# Fitting a nanobody to a DUF4352 domain

A phenylalanine, one of an adjacent pair in a loop, marked the binding site on this DUF4352 domain-containing protein from Bacteroidota. The rest of the site lay mostly on strands rich in polar and charged side chains. All structures and outcomes described here were computed, and none was measured in an experiment.

Target sequence: MVPAAQGYVKISRDDNKNYAIQIEIKNLAESTRLHPPKAAYVVWMETTDNGTKNLGNLKSSSGFFTSGLTGTLEAVTPFKPKRVFITAEDRSNINYPGTQAVLSTKTF

Starting nanobody: EVQLVESGGGLVQPGGSLRLSCAASGRTSSIQAVGWFRQAPGQEREFVALIFWISGSTDYSDSAKGRFTISRDNAKNTVYLQMNSLKPEDTGVYFCAAKLFNSDVDAYWGQGTQVTVSS

This is the structural model for those sequences.
């Protein structure tokens, strides 16, 4: 659990009627500083009829902007998102989320 | 690729105010954040203020806090820097910069607008 992290999600339809999902997480500790340390933060999307999808890893937005660690992701999917949540994981190319949830949205 | 054009610079007396504008065009739907930076002659470019596009969260340098306000108008794809209580040390070229989601480019930069604070 990473207390004090704050997450923002924007969902829109693109020109091809896919869903564009933009995610910004602020005040997020590096995954390697968790207990136990983790390799990545993975973003998941629940769907109504197509299960839970791995949308990809949060990417660090450091260097150019000097305040706190910010994790971001932009993804495109044909499936309608029901909920988005983030876990800390030992590896990124997994089909099912582990148990260490970090943040979750409400149902859209 | 996004293009940025700054405007609103000029000559102002100490204690005065200016509002800078940064108009964005191109792939503006993928903007993650926009910031203002400044550079005085002989100095390195320094961070002034930043606004995140989704959350609207802002961040400021110590020298800007309490005097400068960054804001945006999404309908015009424009970011503003309201500068109040200007001091001679605020003199410099002010650049806006944008970071986009999923871009290999660290930031897209405008050409800059001159701000001169002088009695």
């Amino acid at each position: 659990m990473v207390p004090a992290a704050q997450g923002y999600v924007k969902i829109s339809r693109d020109d091809n009627k896919n869903y564009a999902i933009q995610i910004e997480i602020k005040n997020l500790a590096e995954s390697t500083r968790l207990h136990p340390p983790k390799a990545a933060y993975v973003v998941w999307m629940e769907t109504t009829d197509n299960g839970t999808k791995n949308l990809g890893n949060l990417k660090s937005s450091s260097g150019f902007f000097t305040s706190g660690l910010t994790g971001t992701l932009e993804a495109v999917t044909p499936f309608k998102p029901k909920r988005v949540f983030i876990t800390a994981e030992d590896r990124s190319n997994i089909n099912y989320p582990g148990t260490q949830a970090v943040l979750s949205t409400k149902t859209f | 690729e996004v293009q940025l054009v700054e405007s609103g610079g000029g000559l102002v007396q100490p204690g005065g105010s200016l509002r800078l504008s940064c108009a964005a065009s191109g792939r503006t739907s993928s903007i993650q954040a926009v910031g203002w930076f400044r550079q005085a002659p002989g100095q390195e470019r320094e961070f002034v203020a930043l606004i995140f596009w989704i959350s609207g969260s802002t961040d400021y340098s110590d020298s800007a806090k309490g005097r400068f306000t960054i804001s945006r108008d999404n309908a015009k794809n424009t970011v503003y820097l309201q500068m109040n209580s200007l001091k001679p040390e605020d003199t410099g070229v002010y650049f806006c910069a944008a970071k986009l989601f999923n871009s290999d480019v660290d930031a897209y930069w405008g050409q800059g607008t001159q701000v001169t604070v002088s009695s």

Residues are numbered sequentially along each chain, without an antibody numbering scheme. In the starting model, target F64 lay against binder F37, A107 and W109, and target F65 against binder A33, L50 and K99. The nanobody's three binding loops also reached the strands: CDR1 met target Q22, S61 and T72, CDR2 covered target Y8, K10, Q22, E24 and K26, and CDR3 lay over target T72, L73 and E74. Each round altered the best design so far and was judged against it.

## Round 1: D106E

The change D106E lengthened a CDR3 aspartate that only grazed target F64. The variant came out about level in the prediction, and the starting design was retained. The glutamate did rest against target F64, but an acidic side chain probably had little to gain from a nonpolar ring.

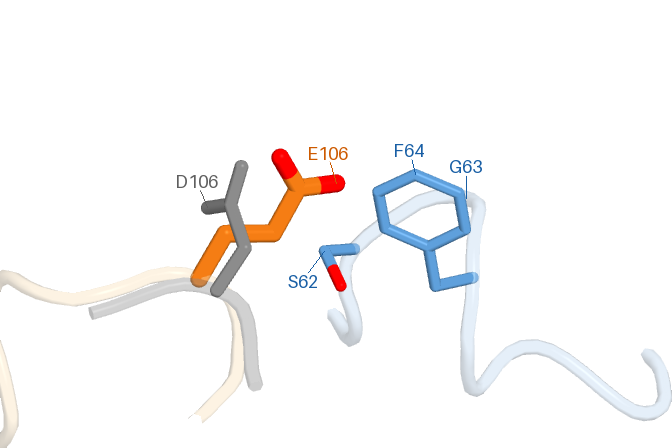
D106E near target S62, G63 and F64, with the old side chain in gray, the new one in orange and target residues in blue. Here and below, any dashes link polar atoms that lie close in one sampled model; only those that persist from model to model count as bonds in the text.

## Round 2: F52K + N102L

Binder F52 in CDR2 lay against target E24 and K26, while binder N102 in CDR3 hydrogen-bonded to target K59 and to the side chain and backbone of target E74. Together, F52K + N102L were predicted to destabilize the complex and were dropped. The variant could not be placed reliably on the target. Leucine cannot make asparagine's side-chain hydrogen bonds, which was one plausible cost, but the lysine may also have contributed.

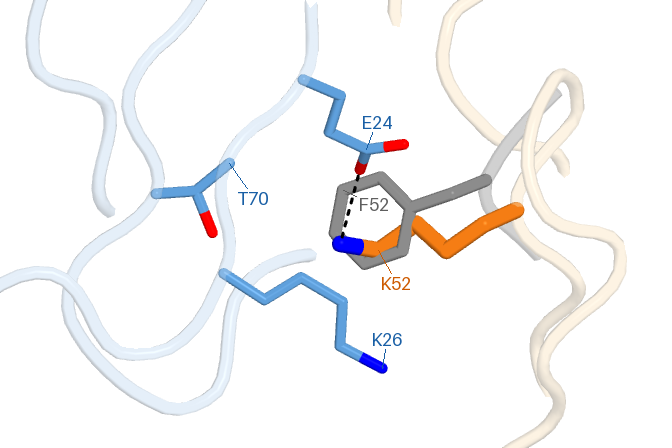
F52K with target E24, K26 and T70.

## Round 3: S55G

S55G removed a CDR2 side chain that touched target Y8 and hydrogen-bonded to target E24. The result was inferior by the score, so serine stayed. No dependable binding geometry emerged. Glycine may have cost those contacts while also making the loop more flexible.

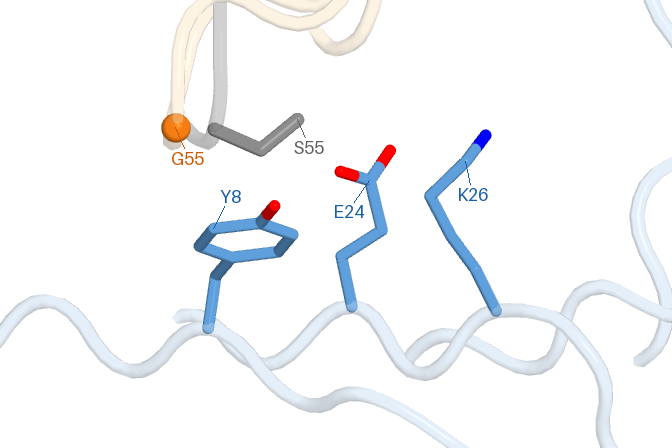
S55G with target Y8, E24 and K26.

## Round 4: Q32Y + I54N

In CDR1, Q32 hydrogen-bonded to target S61 and leaned on target T72. In CDR2, I54 sat among target Y8, K10 and Q22. The pair Q32Y + I54N came out ahead in the prediction and became the best design so far.

Binder Y32 kept the contact with target T72 but not the hydrogen bond. Binder N54 still met target Y8 and K10 and now hydrogen-bonded to target Q22. Elsewhere, binder F47 reached target F65, binder L50 reached target F64, and binder K99 shifted from target F65 to F64. An amide may have suited the polar strand surface better than isoleucine, although neither change was tested alone.

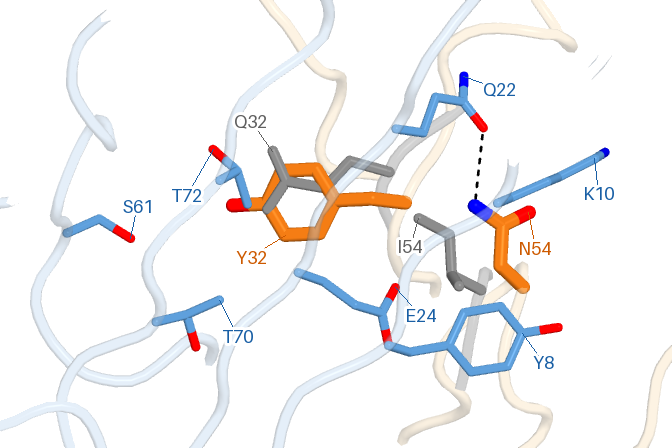
Q32Y + I54N with target Y8, K10, Q22, S61 and T72 among the residues drawn.

## Round 5: F52L + N54I

F52L + N54I replaced the ring lying on target E24 and K26 and the amide bonded to target Q22. This variant fell far behind in the prediction and was discarded. It had no trustworthy placement on the target. Because isoleucine had been accommodated at position 54 in the starting design, losing the broad ring was a reasonable suspect, but the two effects could not be separated.

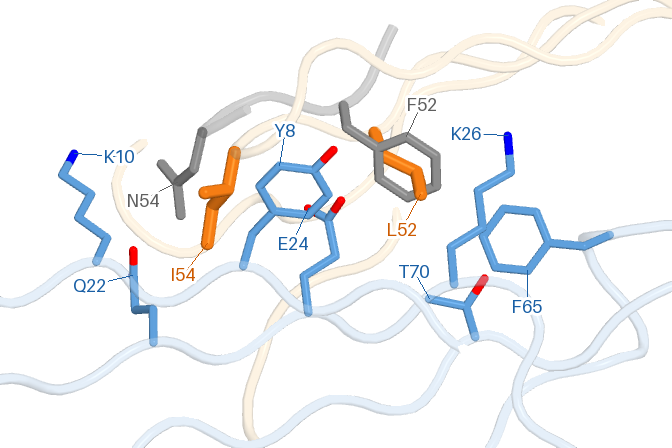
F52L + N54I amid target residues including Y8, K10, Q22, E24 and K26.

## Round 6: F52R

F52R acted alone on the same phenylalanine over target E24 and K26. It was predicted to stabilize the complex and was carried forward with Y32 and N54.

Arginine preserved both contacts, formed a salt bridge with target E24, hydrogen-bonded to target T70 and touched target F65. Binder Y32 and A33 also settled against target F65, and binder N54 gained a backbone hydrogen bond with target Y8. The long side chain with its flat, charged tip probably supplied both packing and polar partners. That apparently outweighed its nearness to the positive target K26 and the loss of some contacts, including the bond from binder S55 to target E24.

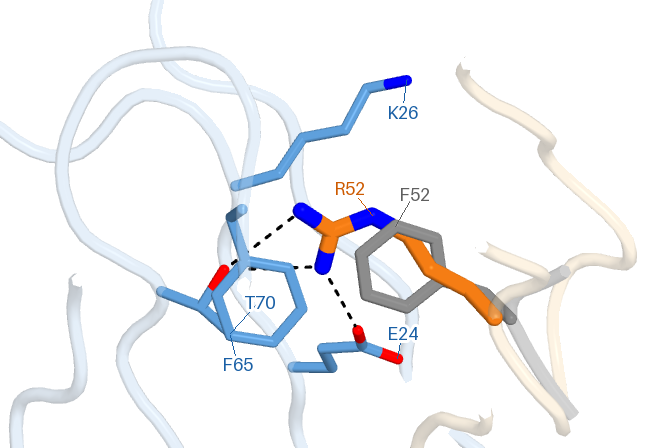
F52R with target E24, K26, F65 and T70.

## Round 7: N102Y

N102Y put a tyrosine where asparagine had hydrogen-bonded to the backbone of target E74. By the score it was far inferior, and it was rejected. The model offered no reliable bound arrangement. A bulky ring may have been unable to fit where a short amide approached the target's main chain.

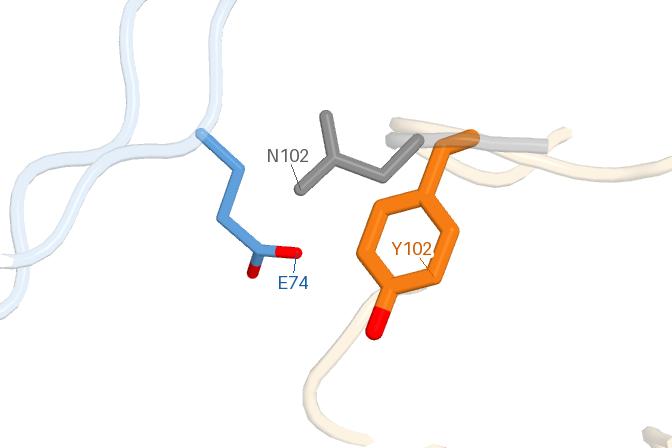
N102Y beside target E74.

## Round 8: L50N + D106E

Binder L50 in CDR2 rested on target F65, and binder D106 now just brushed target S61. L50N + D106E came out behind in the prediction, and neither was kept. Binder N50 still met target F65, E106 found no steady partner, and binder D104 gained a salt bridge with target K59. Since D106E had been neutral in an earlier background, the likelier cost was a polar amide against an aromatic ring.

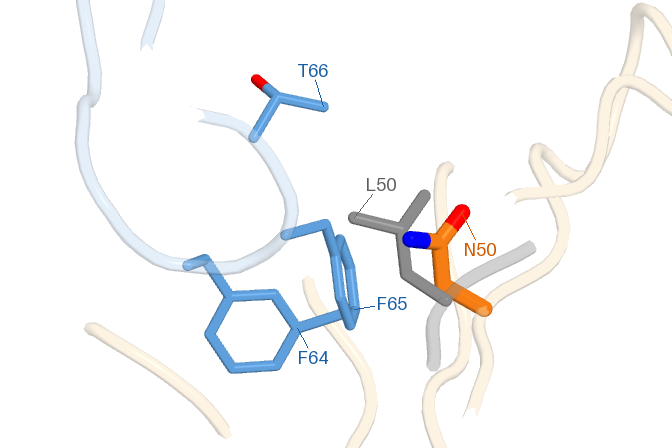
L50N with target F64, F65 and T66.

## Round 9: A33L

A33L enlarged a CDR1 alanine that touched both target F64 and F65. The change was predicted to destabilize the complex, so alanine remained. Leucine touched only target F64. Binder Y32 and L50 lost target F65, while binder F47 moved from target T66 onto both rings. The extra bulk seemed to rearrange a cluster that had fitted better around a methyl group.

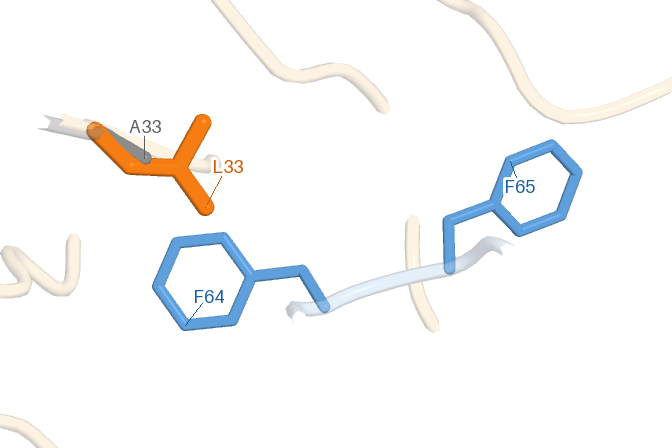
A33L with target F64 and F65.

## Round 10: Y32V + R52Y

Binder Y32 lay on target F65 and T72, and binder R52 engaged target E24, K26, F65 and T70. Y32V + R52Y proved inferior by the score and was set aside. Valine retained only target T72. The new tyrosine still met target E24 and K26 and bonded to target T70, but it could not form a salt bridge. Losing that charge pair, along with both positions' contacts to target F65, offered a likely explanation.

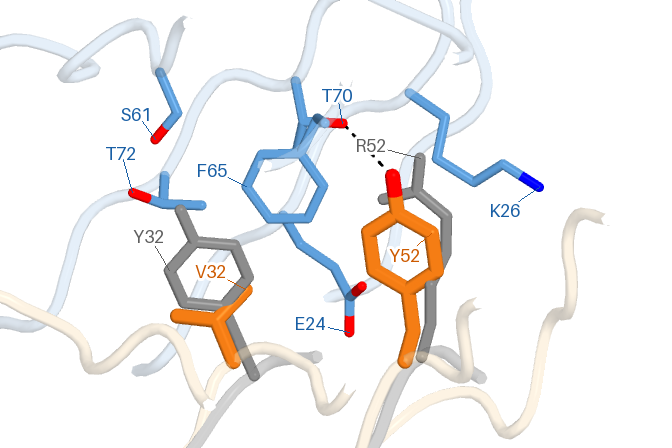
Y32V + R52Y with target E24, K26, S61, F65, T70 and T72.

## Round 11: F101S

F101S took away a CDR3 ring that spanned target Q22, T72, L73 and E74. A large destabilization was predicted, and phenylalanine was kept. The variant's position on the target was uncertain. Serine was presumably too small to cover this patch, where even polar residues offer carbon atoms for a ring to rest on.

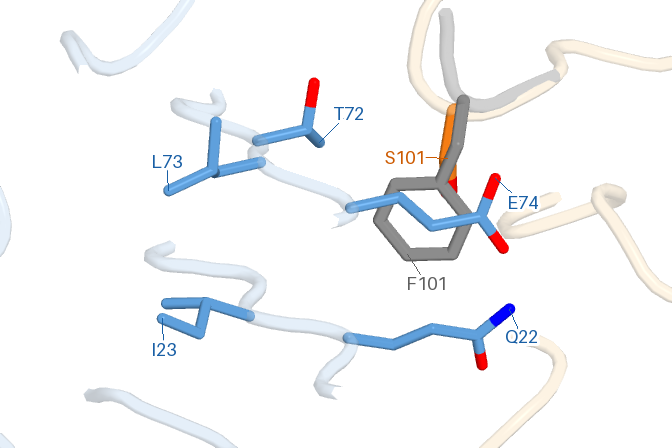
F101S, with the variant laid onto the earlier design's pose, beside target Q22, I23, T72, L73 and E74.

## Round 12: G35S

G35S added a side chain to a CDR1 glycine at the fringe of target F64. It finished behind in the prediction and was not adopted. Serine made contact with that ring, but binder Y32 and A33 both lost target F65. As with A33L, added volume near the phenylalanine pair appeared to disturb the surrounding fit.

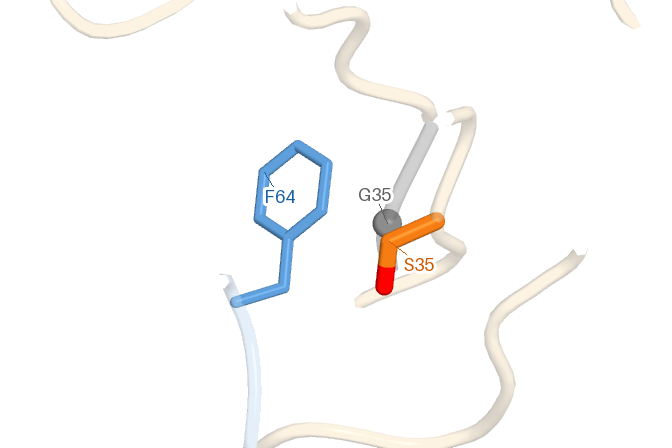
G35S beside target F64.

## Round 13: S103Y

S103Y altered a CDR3 serine that made a backbone hydrogen bond with target K59. The variant was greatly inferior by the score, so serine stayed. Tyrosine hardly reached target K59, and the bond was gone. Binder R52 also lost its packing against target E24, and binder Y32 left target F65. These wider shifts suggested that the large ring had changed how the nanobody sat.

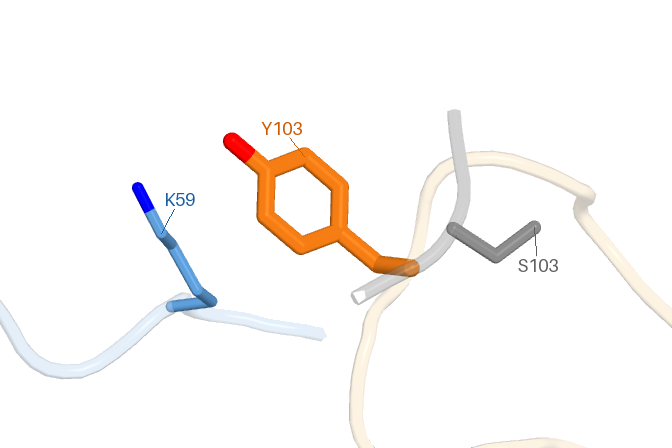
S103Y beside target K59.

## Round 14: Y32F + F101Y

Y32F + F101Y removed a hydroxyl from the ring on target F65 and T72 and added one to the ring on target Q22, T72, L73 and E74. The pair came out behind in the prediction and was dropped. Both rings kept their partners, and binder D104 gained a salt bridge with target K59, so the contacts did not explain the decline.

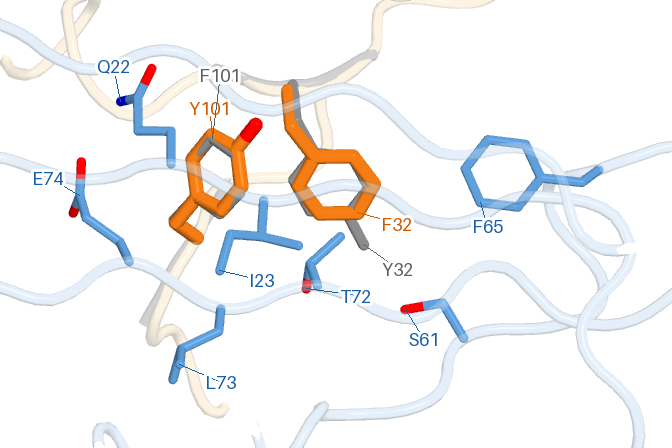
Y32F + F101Y amid target residues including Q22, F65, T72, L73 and E74.

## Round 15: S29H + S57W

In CDR1, S29 made a backbone hydrogen bond with target Q22, and in CDR2, S57 hydrogen-bonded to target K26. S29H + S57W was superior by the score, and both changes joined Y32, R52 and N54 in the best design so far.

Histidine kept the backbone bond. Tryptophan traded serine's hydrogen bond for packing across target Q6, G7, Y8 and K26, and the charge of binder R52 no longer sat close to that of target K26. The broad indole ring seemed the likelier source of the gain, although no variant isolated it.

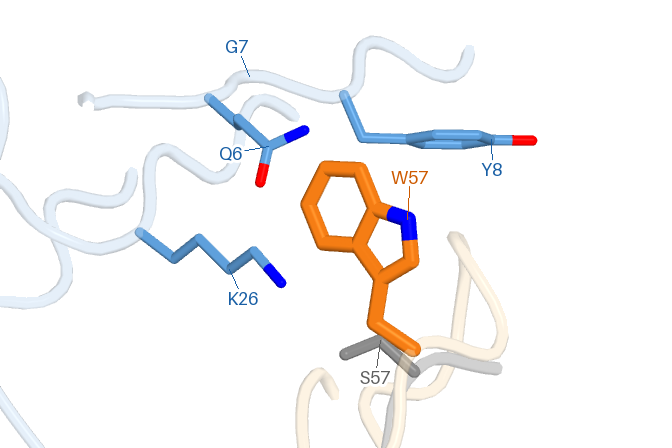
S57W with target Q6, G7, Y8 and K26.

## Round 16: S30I + F101R

Binder S30 in CDR1 only skimmed target Q22 and E74, whereas binder F101 covered both, along with target T72 and L73. S30I + F101R was predicted to destabilize the complex severely and was rejected. No convincing bound structure was obtained. Read alongside F101S, the result suggested a need for an aromatic ring at position 101, though the isoleucine may have added to the loss.

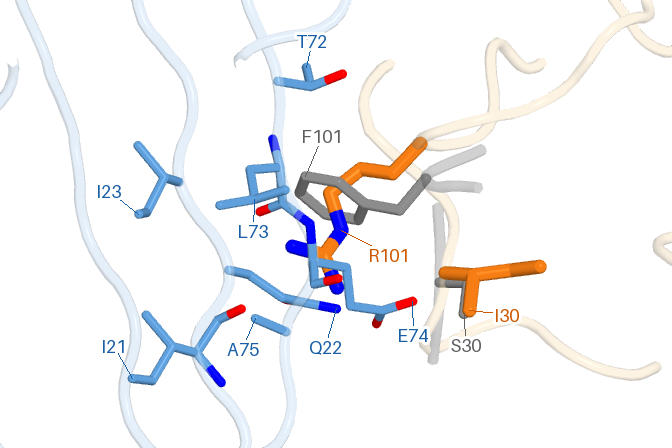
S30I + F101R, with the variant laid onto the earlier design's pose, near target residues including Q22, T72, L73 and E74.

## Round 17: V34M + N102H

Binder V34 in CDR1 had marginal contact with target F64, and binder N102 bonded to both the backbone and side chain of target E74. V34M + N102H came out far behind in the prediction, and neither was retained. Histidine preserved both bonds and added packing on target E74, while methionine had no consistent target contact. The contacts therefore left the loss unexplained, though either larger side chain might have strained its surroundings.

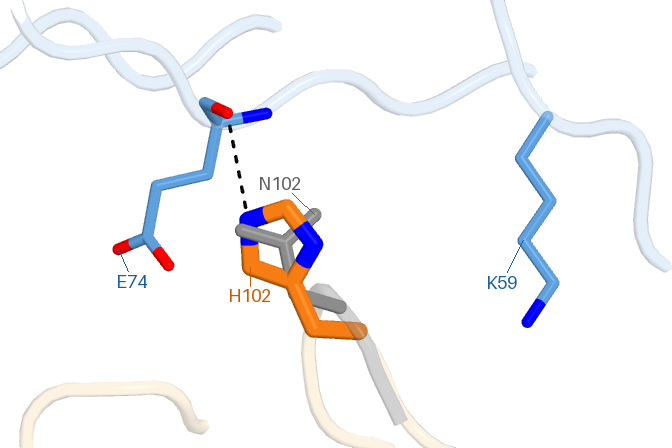
N102H with target K59 and E74.

## Round 18: R27M

R27M removed the charge from a CDR1 arginine that scarcely reached target E74. It was much inferior by the score, and arginine stayed. Methionine made no lasting target contact. Binder H29 lost its backbone bond with target Q22, binder S30 gained one with target E74, and binder Y32 moved from target F65 to E24. Arginine may have supported the shape of CDR1 or attracted target E74 from a distance.

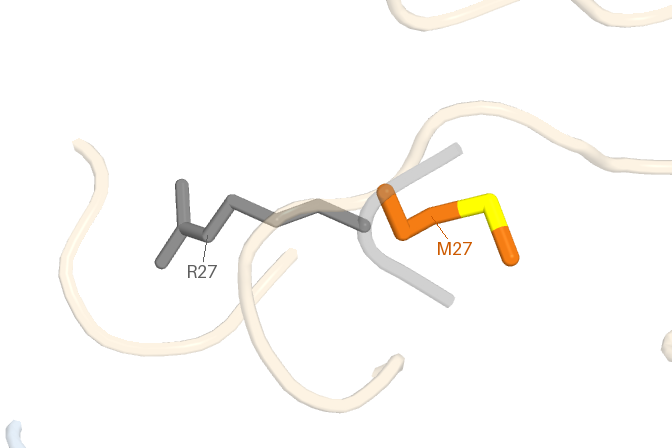
R27M, with the old binder laid onto the new pose and no target residue close enough to be drawn.

## What the target wants from a binder

The best design overall came from round 15 and carried S29H + Q32Y + F52R + I54N + S57W. It came out far ahead of the start in the prediction, and its interface was modelled with confidence.

Final nanobody: EVQLVESGGGLVQPGGSLRLSCAASGRTHSIYAVGWFRQAPGQEREFVALIRWNSGWTDYSDSAKGRFTISRDNAKNTVYLQMNSLKPEDTGVYFCAAKLFNSDVDAYWGQGTQVTVSS

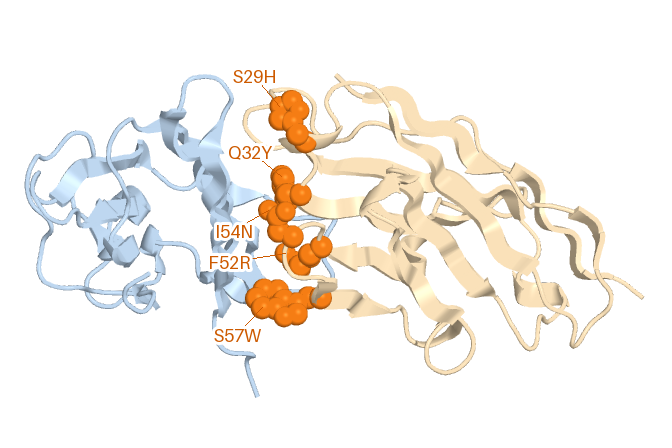
The whole final complex, with the target in pale blue, the binder in pale orange and side chains that differ from the start as orange spheres.

Around target F64 and F65, the predictions favored a largely nonpolar cradle, built from binder Y32, A33, F37, L50, A97, K99 and A107. They preferred small residues at binder positions 33 and 35 and, judging from paired changes, tyrosine at 32 and leucine at 50.

On the strands, they favored flat side chains combined with matched polar groups. Arginine at binder position 52, the only gain traced to a single change, paired with target E24 and T70. Binder F101 covered target Q22 and T72 through E74, with the compact N102 bonding to target E74 beside it. Binder N54 at target Q22 and binder W57 across target Q6 through Y8 each arrived as half of a favorable pair.

The predictions argued against crowding the target's phenylalanines, removing the ring at binder position 101, placing bulky residues at 102 or 103, and giving up binder S55 or R27. They favored new contacts that complemented the target's chemistry while leaving the surrounding fit largely intact.